User: What surface does this nanobody cover on its target, a glyoxalase from Thalassobacter?

Target: MTFIPGTILWTELMTSDPHAAAAYYNRTAGWTVEEVDMGTGPYHVARIGDTMVAGIMGMPEGMEDVEPYWLSYIGVQDVDATAAEAEAAGATIIQPPFEVQGVGRMTILKDPFGAQIAYMTPSG

Starting nanobody: QVQLVESGGGLVQAGGSLRLSCAASGRTGIILFTGWFRQAPGKEREFVAVVRLFSLFKDYAHSVKGRFTISRDNAKNTVYLQMNSLKPEDTAVYYCAVYGFDFNKKPEEYWGQGTQVTVSS

Here is the predicted structure of the unmutated complex.
């Protein structure tokens, strides 16, 4: 097992202004933020030294009116079992468990308290 | 160590189709992007298509939009590039690549060896 179950494996900010957000978190958290050099449009990676700490990305086309938000990914051993247990405990399924090639399996929920969260089982 | 192996290249006449495959093996951390890039002789490598972490976000270079489709097969851990209405200017070595990080939060970038696509007039 290459991760600690129950920990947040990644987090990313969806925002209307990723460049401004990068500058803000550089000032407030000391993050060095750079665009990923794959030519695919702006996904930004935040670092402390050479350690990646978060992603920052712009709103996709058609989502310009969505309020900015963070989405965190909790690592679990079996995301299908976790999704079923979470729903039984009062969560709302936003996205049922699905496979993401090369990454693993994940689900997106709204917890019983109204907060959005993702769970994932990494493939590696 | 992640290994990426492209296949499906070859010689095709203009107007034809090819499907490229990128099979990934080995253990990896978190992948943020999987994509296709190409390099024609004497030119810089250029972006072709990408699928992002939440498969809802696919993006294409303007020159291939409407003709190429990126997709994935979850069961086979494989990403495909369907190339339709091929033109001689699509001639290039096509590379698949992944970008992400390991569980120590160190960046990881892997490239395949490339597969040749040649489109004759």
């Amino acid at each position: 097992m290459t991760f600690i179950p129950g920990t947040i494996l990644w987090t990313e900010l969806m925002t209307s202004d990723p460049h401004a957000a990068a500058a803000y978190y550089n000032r407030t958290a000391g993050w060095t933020v750079e665009e990923v050099d794959m030519g695919t449009g702006p996904y930004h990676v935040a670092r402390i030294g050479d350690t990646m700490v978060a992603g920052i990305m712009g709103m996709p086309e058609g989502m310009e009116d969505v309020e900015p938000y963070w989405l965190s990914y909790i690592g679990v051993q079996d995301v299908d079992a976790t999704a079923a247990e979470a729903e039984a405990a009062g969560a709302t399924i936003i996205q049922p468990p699905f496979e993401v090639q090369g990454v693993g399996r994940m689900t997106i929920l709204k917890d019983p308290f109204g907060a959005q969260i993702a769970y994932m089982t990494p493939s590696g | 160590q992640v290994q990426l192996v492209e296949s499906g290249g070859g010689l095709v006449q203009a107007g034809g189709s090819l499907r490229l495959s990128c099979a990934a093996s080995g253990r990896t951390g978190i992948i943020l992007f999987t994509g296709w890039f190409r390099q024609a002789p004497g030119k810089e490598r250029e972006f072709v298509a990408v699928v992002r972490l939440f498969s809802l976000f696919k993006d294409y270079a303007h020159s291939v939009k409407g003709r190429f489709t990126i997709s994935r097969d979850n069961a086979k851990n494989t990403v495909y590039l369907q190339m339709n209405s091929l033109k001689p200017e699509d001639t290039a070595v096509y590379y698949c690549a992944v970008y992400g990080f390991d569980f120590n939060k160190k960046p990881e970038e892997y490239w395949g060896q490339g597969t040749q696509v040649t489109v004759s007039s």

Model: It covers a largely hydrophobic stretch of strands and adjoining loops. CDR3 lies against target Trp10 and Met52, CDR2 reaches Thr40, Pro60 and Met106, and CDR1 meets Tyr43, Val103 and Met120. Numbering is sequential along each chain and follows no antibody scheme. All structures and outcomes here are computed, so experiments might disagree.

User: Does changing binder Gly100 to Phe make a weaker or stronger partner?

Model: Weaker, the prediction suggests. This CDR3 glycine only grazes target Met52, and with Phe the nanobody has no reliable placement. The loop may need glycine's small size or backbone freedom. The starting design remains the current lead, on which each step builds.

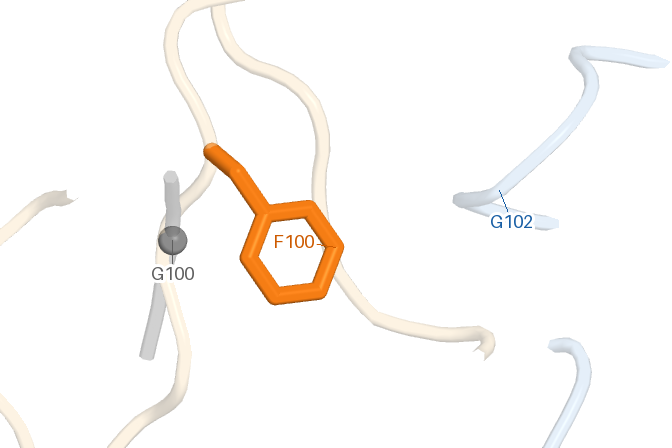
Binder Gly100 to Phe near target Gly102, with the old residue gray, the new one orange and the target blue. Here and below, any dashes link polar atoms that lie close in one sampled model; a bond that most other predictions lack is treated as absent in the text.

User: Up, down or flat: how do Lys105 to Gly and Pro107 to Gly together affect binding?

Model: Down, as modelled. In CDR3, Lys105 hydrogen-bonds to the backbones of target Leu9 and Met52 and rests against Thr51, while both binder residues touch Met52. The variant's pose is uncertain. Two glycines plausibly remove packing and slacken the loop, though neither can be blamed alone.

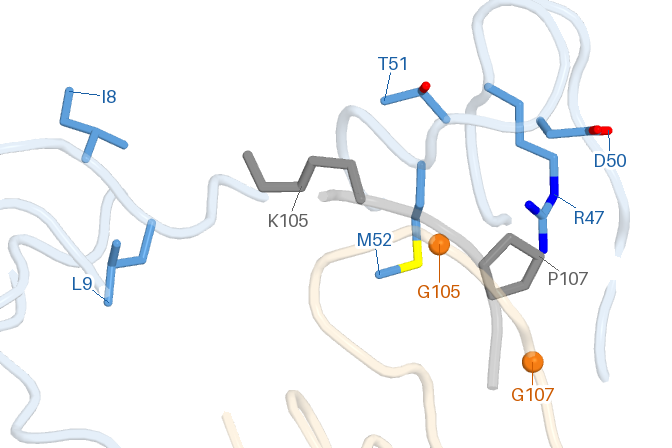
Binder Lys105 to Gly and Pro107 to Gly, with target Leu9, Thr51 and Met52.

User: Would Ile31 to Val tighten or loosen the grip?

Model: Neither, by prediction. Valine is one carbon smaller but keeps this CDR1 position against target Gly102 and Val103, so that carbon seems dispensable. The current lead keeps Ile31.

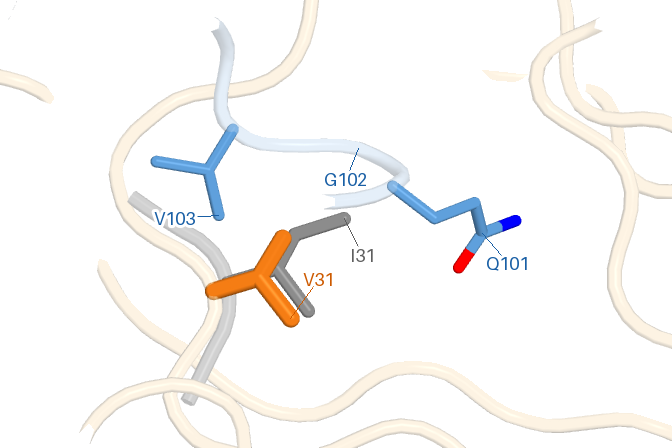
Binder Ile31 to Val, with target Gln101, Gly102 and Val103.

User: Is the Gly100 to Pro variant weaker or stronger?

Model: It is predicted to be weaker. Glycine's faint touch on target Met52 explains little, and no dependable pose emerges. Since both rigid proline and bulky phenylalanine do worse, the shape of CDR3 may be at stake.

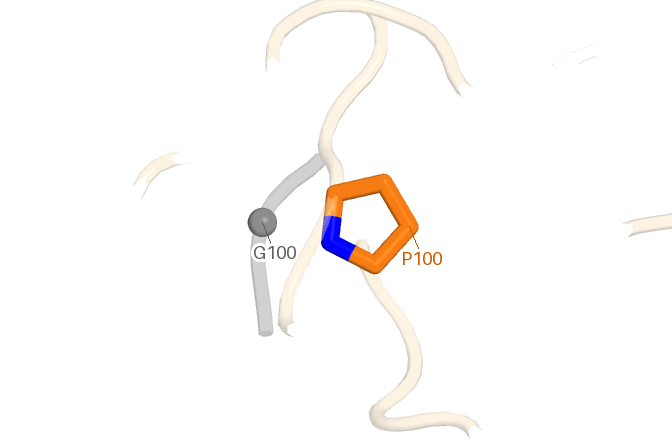
Binder Gly100 to Pro, laid onto the earlier design's pose.

User: Does binding go up, down or stay flat with Tyr99 to Asn plus Phe101 to Leu?

Model: Predicted binding goes down. In CDR3, Tyr99 covers target Val36, Met38 and Met52, and binder Phe101 meets target Trp10 and Met52. The variant cannot be placed reliably. Small, polar asparagine seems ill suited to this greasy patch, but the two changes are not separated.

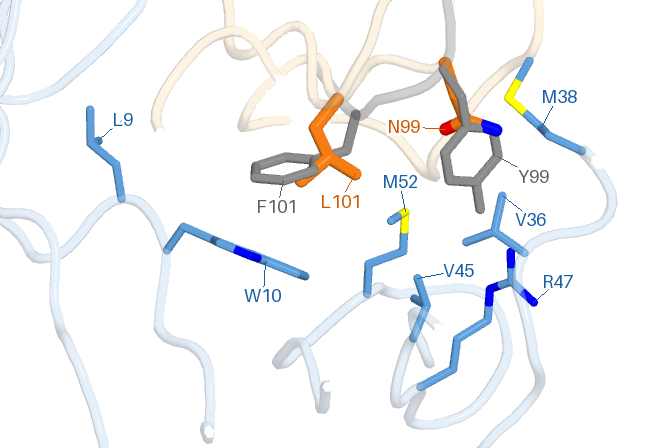
Binder Tyr99 to Asn and Phe101 to Leu on the earlier pose, with target Trp10, Val36, Met38 and Met52.

User: Would Tyr99 to Phe with Pro107 to Val tighten or loosen the hold?

Model: Loosen it, in the model. Both original residues lean on target Met52, and where their replacements sit is unclear. Hydrophobicity alone seems insufficient: the tyrosine hydroxyl, proline's stiffness or both may matter.

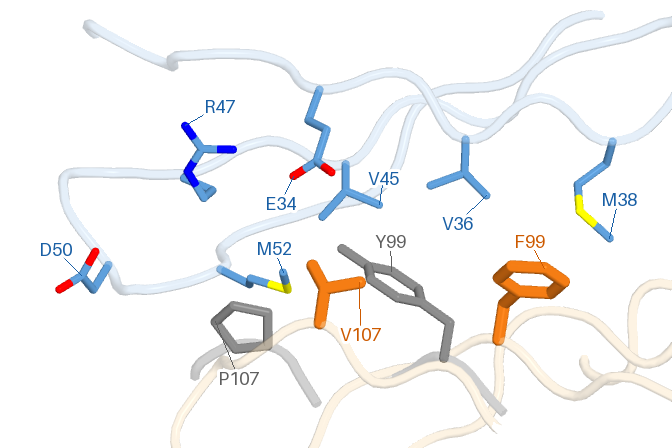
Binder Tyr99 to Phe and Pro107 to Val, with target Val36, Met38 and Met52.

User: And Tyr99 to Pro alone, weaker or stronger?

Model: Weaker is the expectation. No convincing complex emerges. Proline removes the ring covering target Val36, Met38 and Met52 and may also distort the CDR3 backbone.

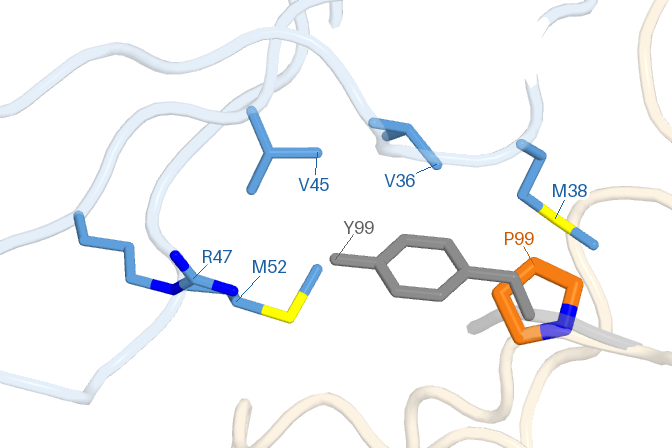
Binder Tyr99 to Pro on the earlier pose, with target Val36, Met38 and Met52.

User: Up, down or flat for Phe33 to Asn with Lys105 to Tyr?

Model: Down, by prediction. Phe33 in CDR1 lies against target Val36 and Tyr43, and binder Lys105 bonds to the target backbone. The variant has no settled pose, so the cost could come from lost aromatic packing, a poorly fitting tyrosine or both.

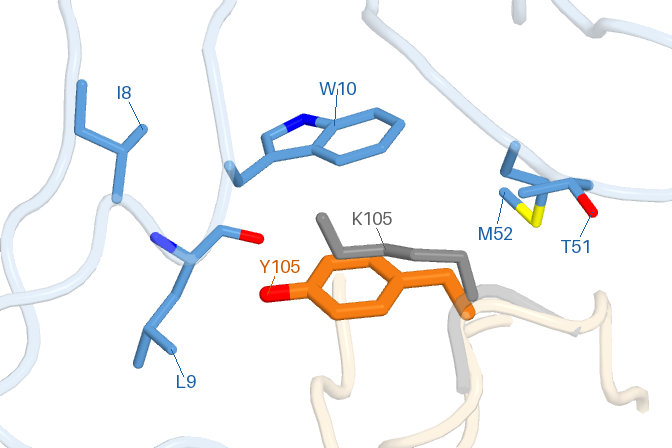
Binder Lys105 to Tyr on the earlier pose, with target Leu9, Trp10 and Met52.

User: Would Ile30 to Met tighten or loosen the grip?

Model: Likely neither, as computed. This CDR1 position keeps target Met120 but loses Pro122. Binder Arg52 also trades a hydrogen bond to the target Thr40 backbone for contact with Tyr43. The starting design is still the current lead.

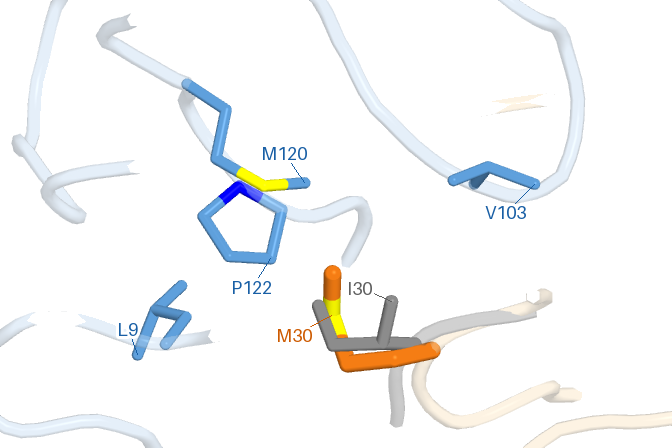
Binder Ile30 to Met, with target Met120 and Pro122.

User: Do Val50 to Trp and Phe101 to Val make a weaker or stronger partner?

Model: A stronger one, the model indicates, and both enter the current lead. In CDR2, Val50 touches target Thr40, whereas the larger tryptophan reaches Pro42 and Tyr43. Binder Val101 still meets target Trp10 and Met52. Framework Asn74 gains a backbone hydrogen bond with target Gln101, while bonds to target Thr40 and Gly102 disappear. The broad indole plausibly suits the proline and tyrosine rings, but neither change is tested alone.

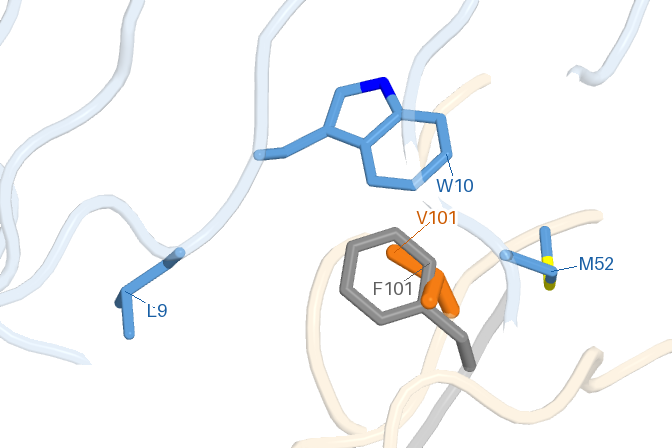
Binder Phe101 to Val, with target Leu9, Trp10 and Met52.

User: Is binding up, down or flat with Glu109 to Ile?

Model: Sharply down, as predicted, so Glu109 stays. This CDR3 residue rests against target Met38, and the variant lacks a trustworthy pose. That contact alone does not explain so large a drop.

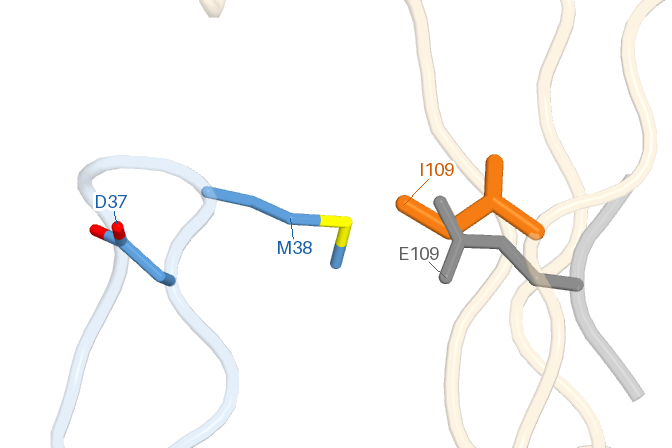
Binder Glu109 to Ile, with target Asp37 and Met38.

User: Would Lys105 to Arg tighten or loosen the hold?

Model: Tighten it, by prediction, so Arg105 joins the current lead. It keeps the backbone pairing with target Met52 and replaces lysine's bond to Leu9 with bonds to the backbones of Ile8, Met52 and Val53. It also lies against target Trp10. Arginine's flat, branched tip can reach several carbonyls at once, which probably outweighs binder Phe103 losing target Thr2 and Phe3.

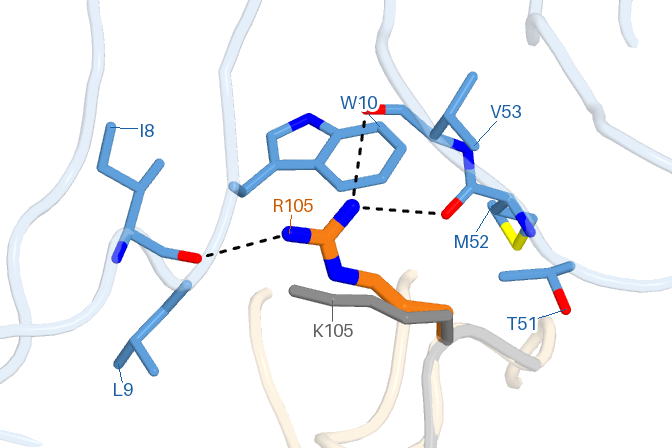
Binder Lys105 to Arg, with target Ile8, Trp10, Met52 and Val53.

User: Is the Phe57 to Leu variant weaker or stronger?

Model: Weaker, as modelled, so Phe57 stays. This CDR2 ring spans target Pro60 and Met63, while leucine reaches only Pro60, suggesting that size matters here. Binder Thr28 also loses its backbone bond with target Gly102.

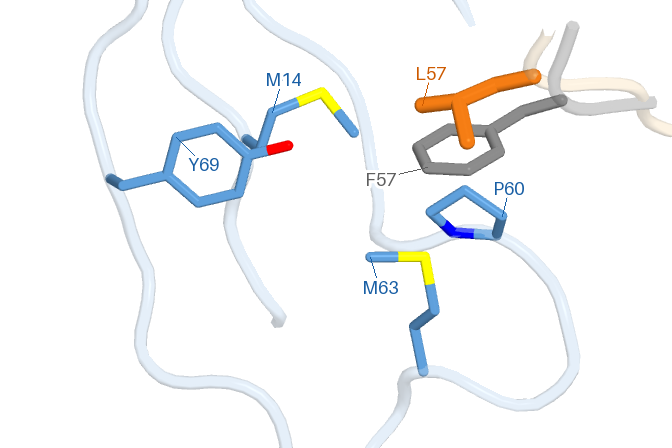
Binder Phe57 to Leu, with target Pro60 and Met63.

User: Up, down or flat for Phe54 to Leu?

Model: Up, in the prediction, and Leu54 is carried forward. This CDR2 position leaves target Tyr73 and Met106 for Gln95 and Phe98, keeping Ile108. Binder Leu56 also picks up target Met63. The smaller side chain may let the loop settle more snugly.

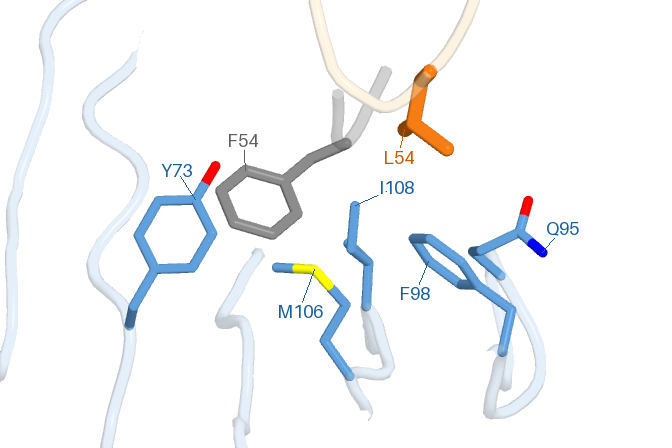
Binder Phe54 to Leu, with target Tyr73, Gln95, Phe98, Met106 and Ile108.

User: Would Phe57 to Ser tighten or loosen the grip?

Model: It is predicted to loosen it greatly, and is dropped. In the current lead, the ring lies on target Met57 and Pro60, whereas serine makes no lasting contact. Binder Leu54 also loses target Gln95 and Phe98. Together with leucine's milder loss, this suggests that binder position 57 needs a large hydrophobic group.

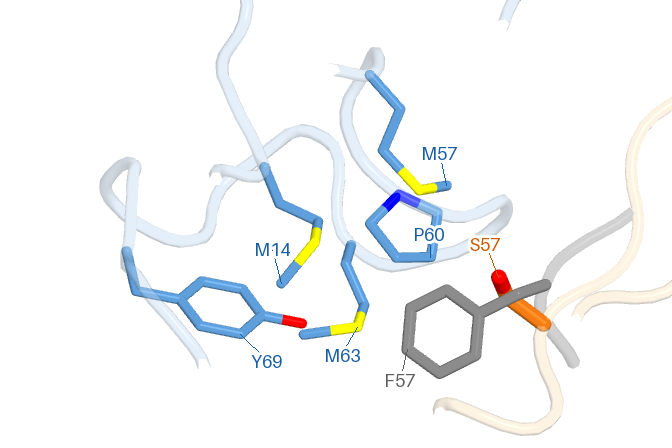
Binder Phe57 to Ser, with target Met57, Pro60 and Met63.

User: Weaker or stronger with Gly29 to Met and Ile30 to Trp?

Model: Far weaker, as computed, so neither is kept. In CDR1, Gly29 just brushes target Val103, and binder Ile30 sits against target Leu9 and Met120. The variant finds no credible placement. Added bulk may crowd the loop, though either change could be responsible.

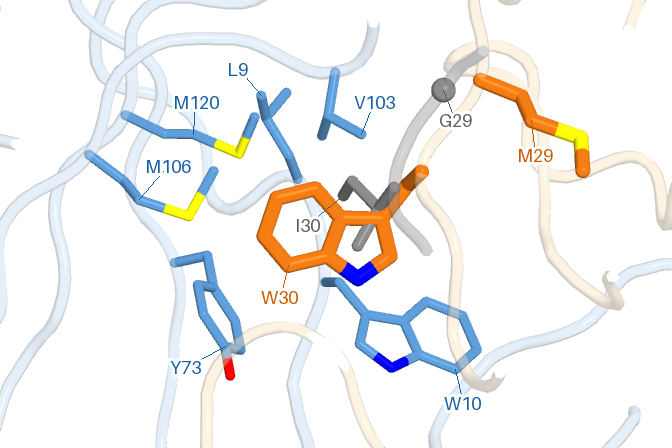
Binder Gly29 to Met and Ile30 to Trp, with target Leu9, Val103 and Met120.

User: Up, down or flat for Ile31 to Thr with Phe33 to Leu?

Model: Flat, by prediction, leaving the current lead unchanged. Binder Thr31 trades packing on target Val103 for contact and hydrogen bonds with Gly102. Binder Leu33 keeps target Tyr43 but loses Val36 and Met38. Elsewhere, binder Arg52 swaps a salt bridge with target Glu12 for a bond to the Gly58 backbone. Gains and losses may cancel.

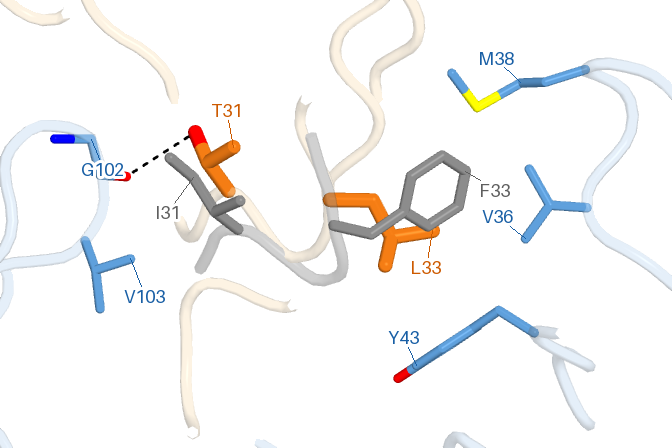
Binder Ile31 to Thr and Phe33 to Leu, with target Val36, Met38, Tyr43, Gly102 and Val103.

User: Which design comes out best?

Model: The one combining Val50 to Trp, Phe54 to Leu, Phe101 to Val and Lys105 to Arg. Its predicted binding is far better than the starting design's, though the modelled interface is only moderately certain.

Final nanobody: QVQLVESGGGLVQAGGSLRLSCAASGRTGIILFTGWFRQAPGKEREFVAWVRLLSLFKDYAHSVKGRFTISRDNAKNTVYLQMNSLKPEDTAVYYCAVYGVDFNRKPEEYWGQGTQVTVSS

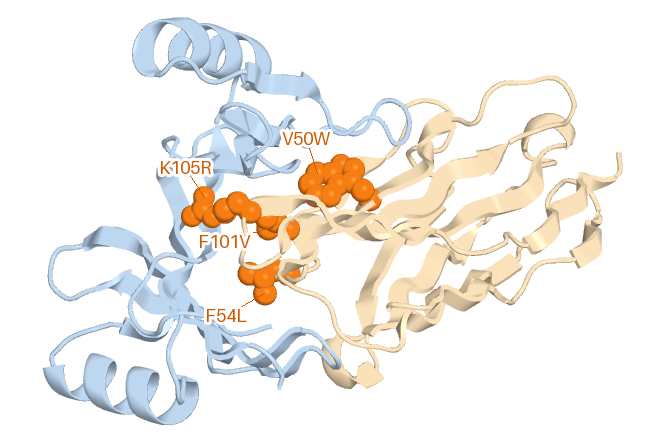
The final complex, with the target pale blue, the binder pale orange and the changed side chains as orange spheres.

User: What does this target want from a binder?

Model: The predictions favor hydrophobic coverage supported by hydrogen bonds to the target backbone. In CDR3, that means Arg105 for those bonds, with Tyr99, Val101 and Pro107 gathered around target Met52. In CDR2, they favor an aromatic ring at 57, the smaller leucine at 54, and tryptophan at 50, tested only alongside Val101. CDR1 adds nonpolar packing and tolerates modest changes at 30, 31 and 33.

They argue against shrinking binder Phe57, putting Phe or Pro at 100, Pro at 99 or Ile at 109, pairing glycines at 105 and 107, or enlarging 29 and 30 together.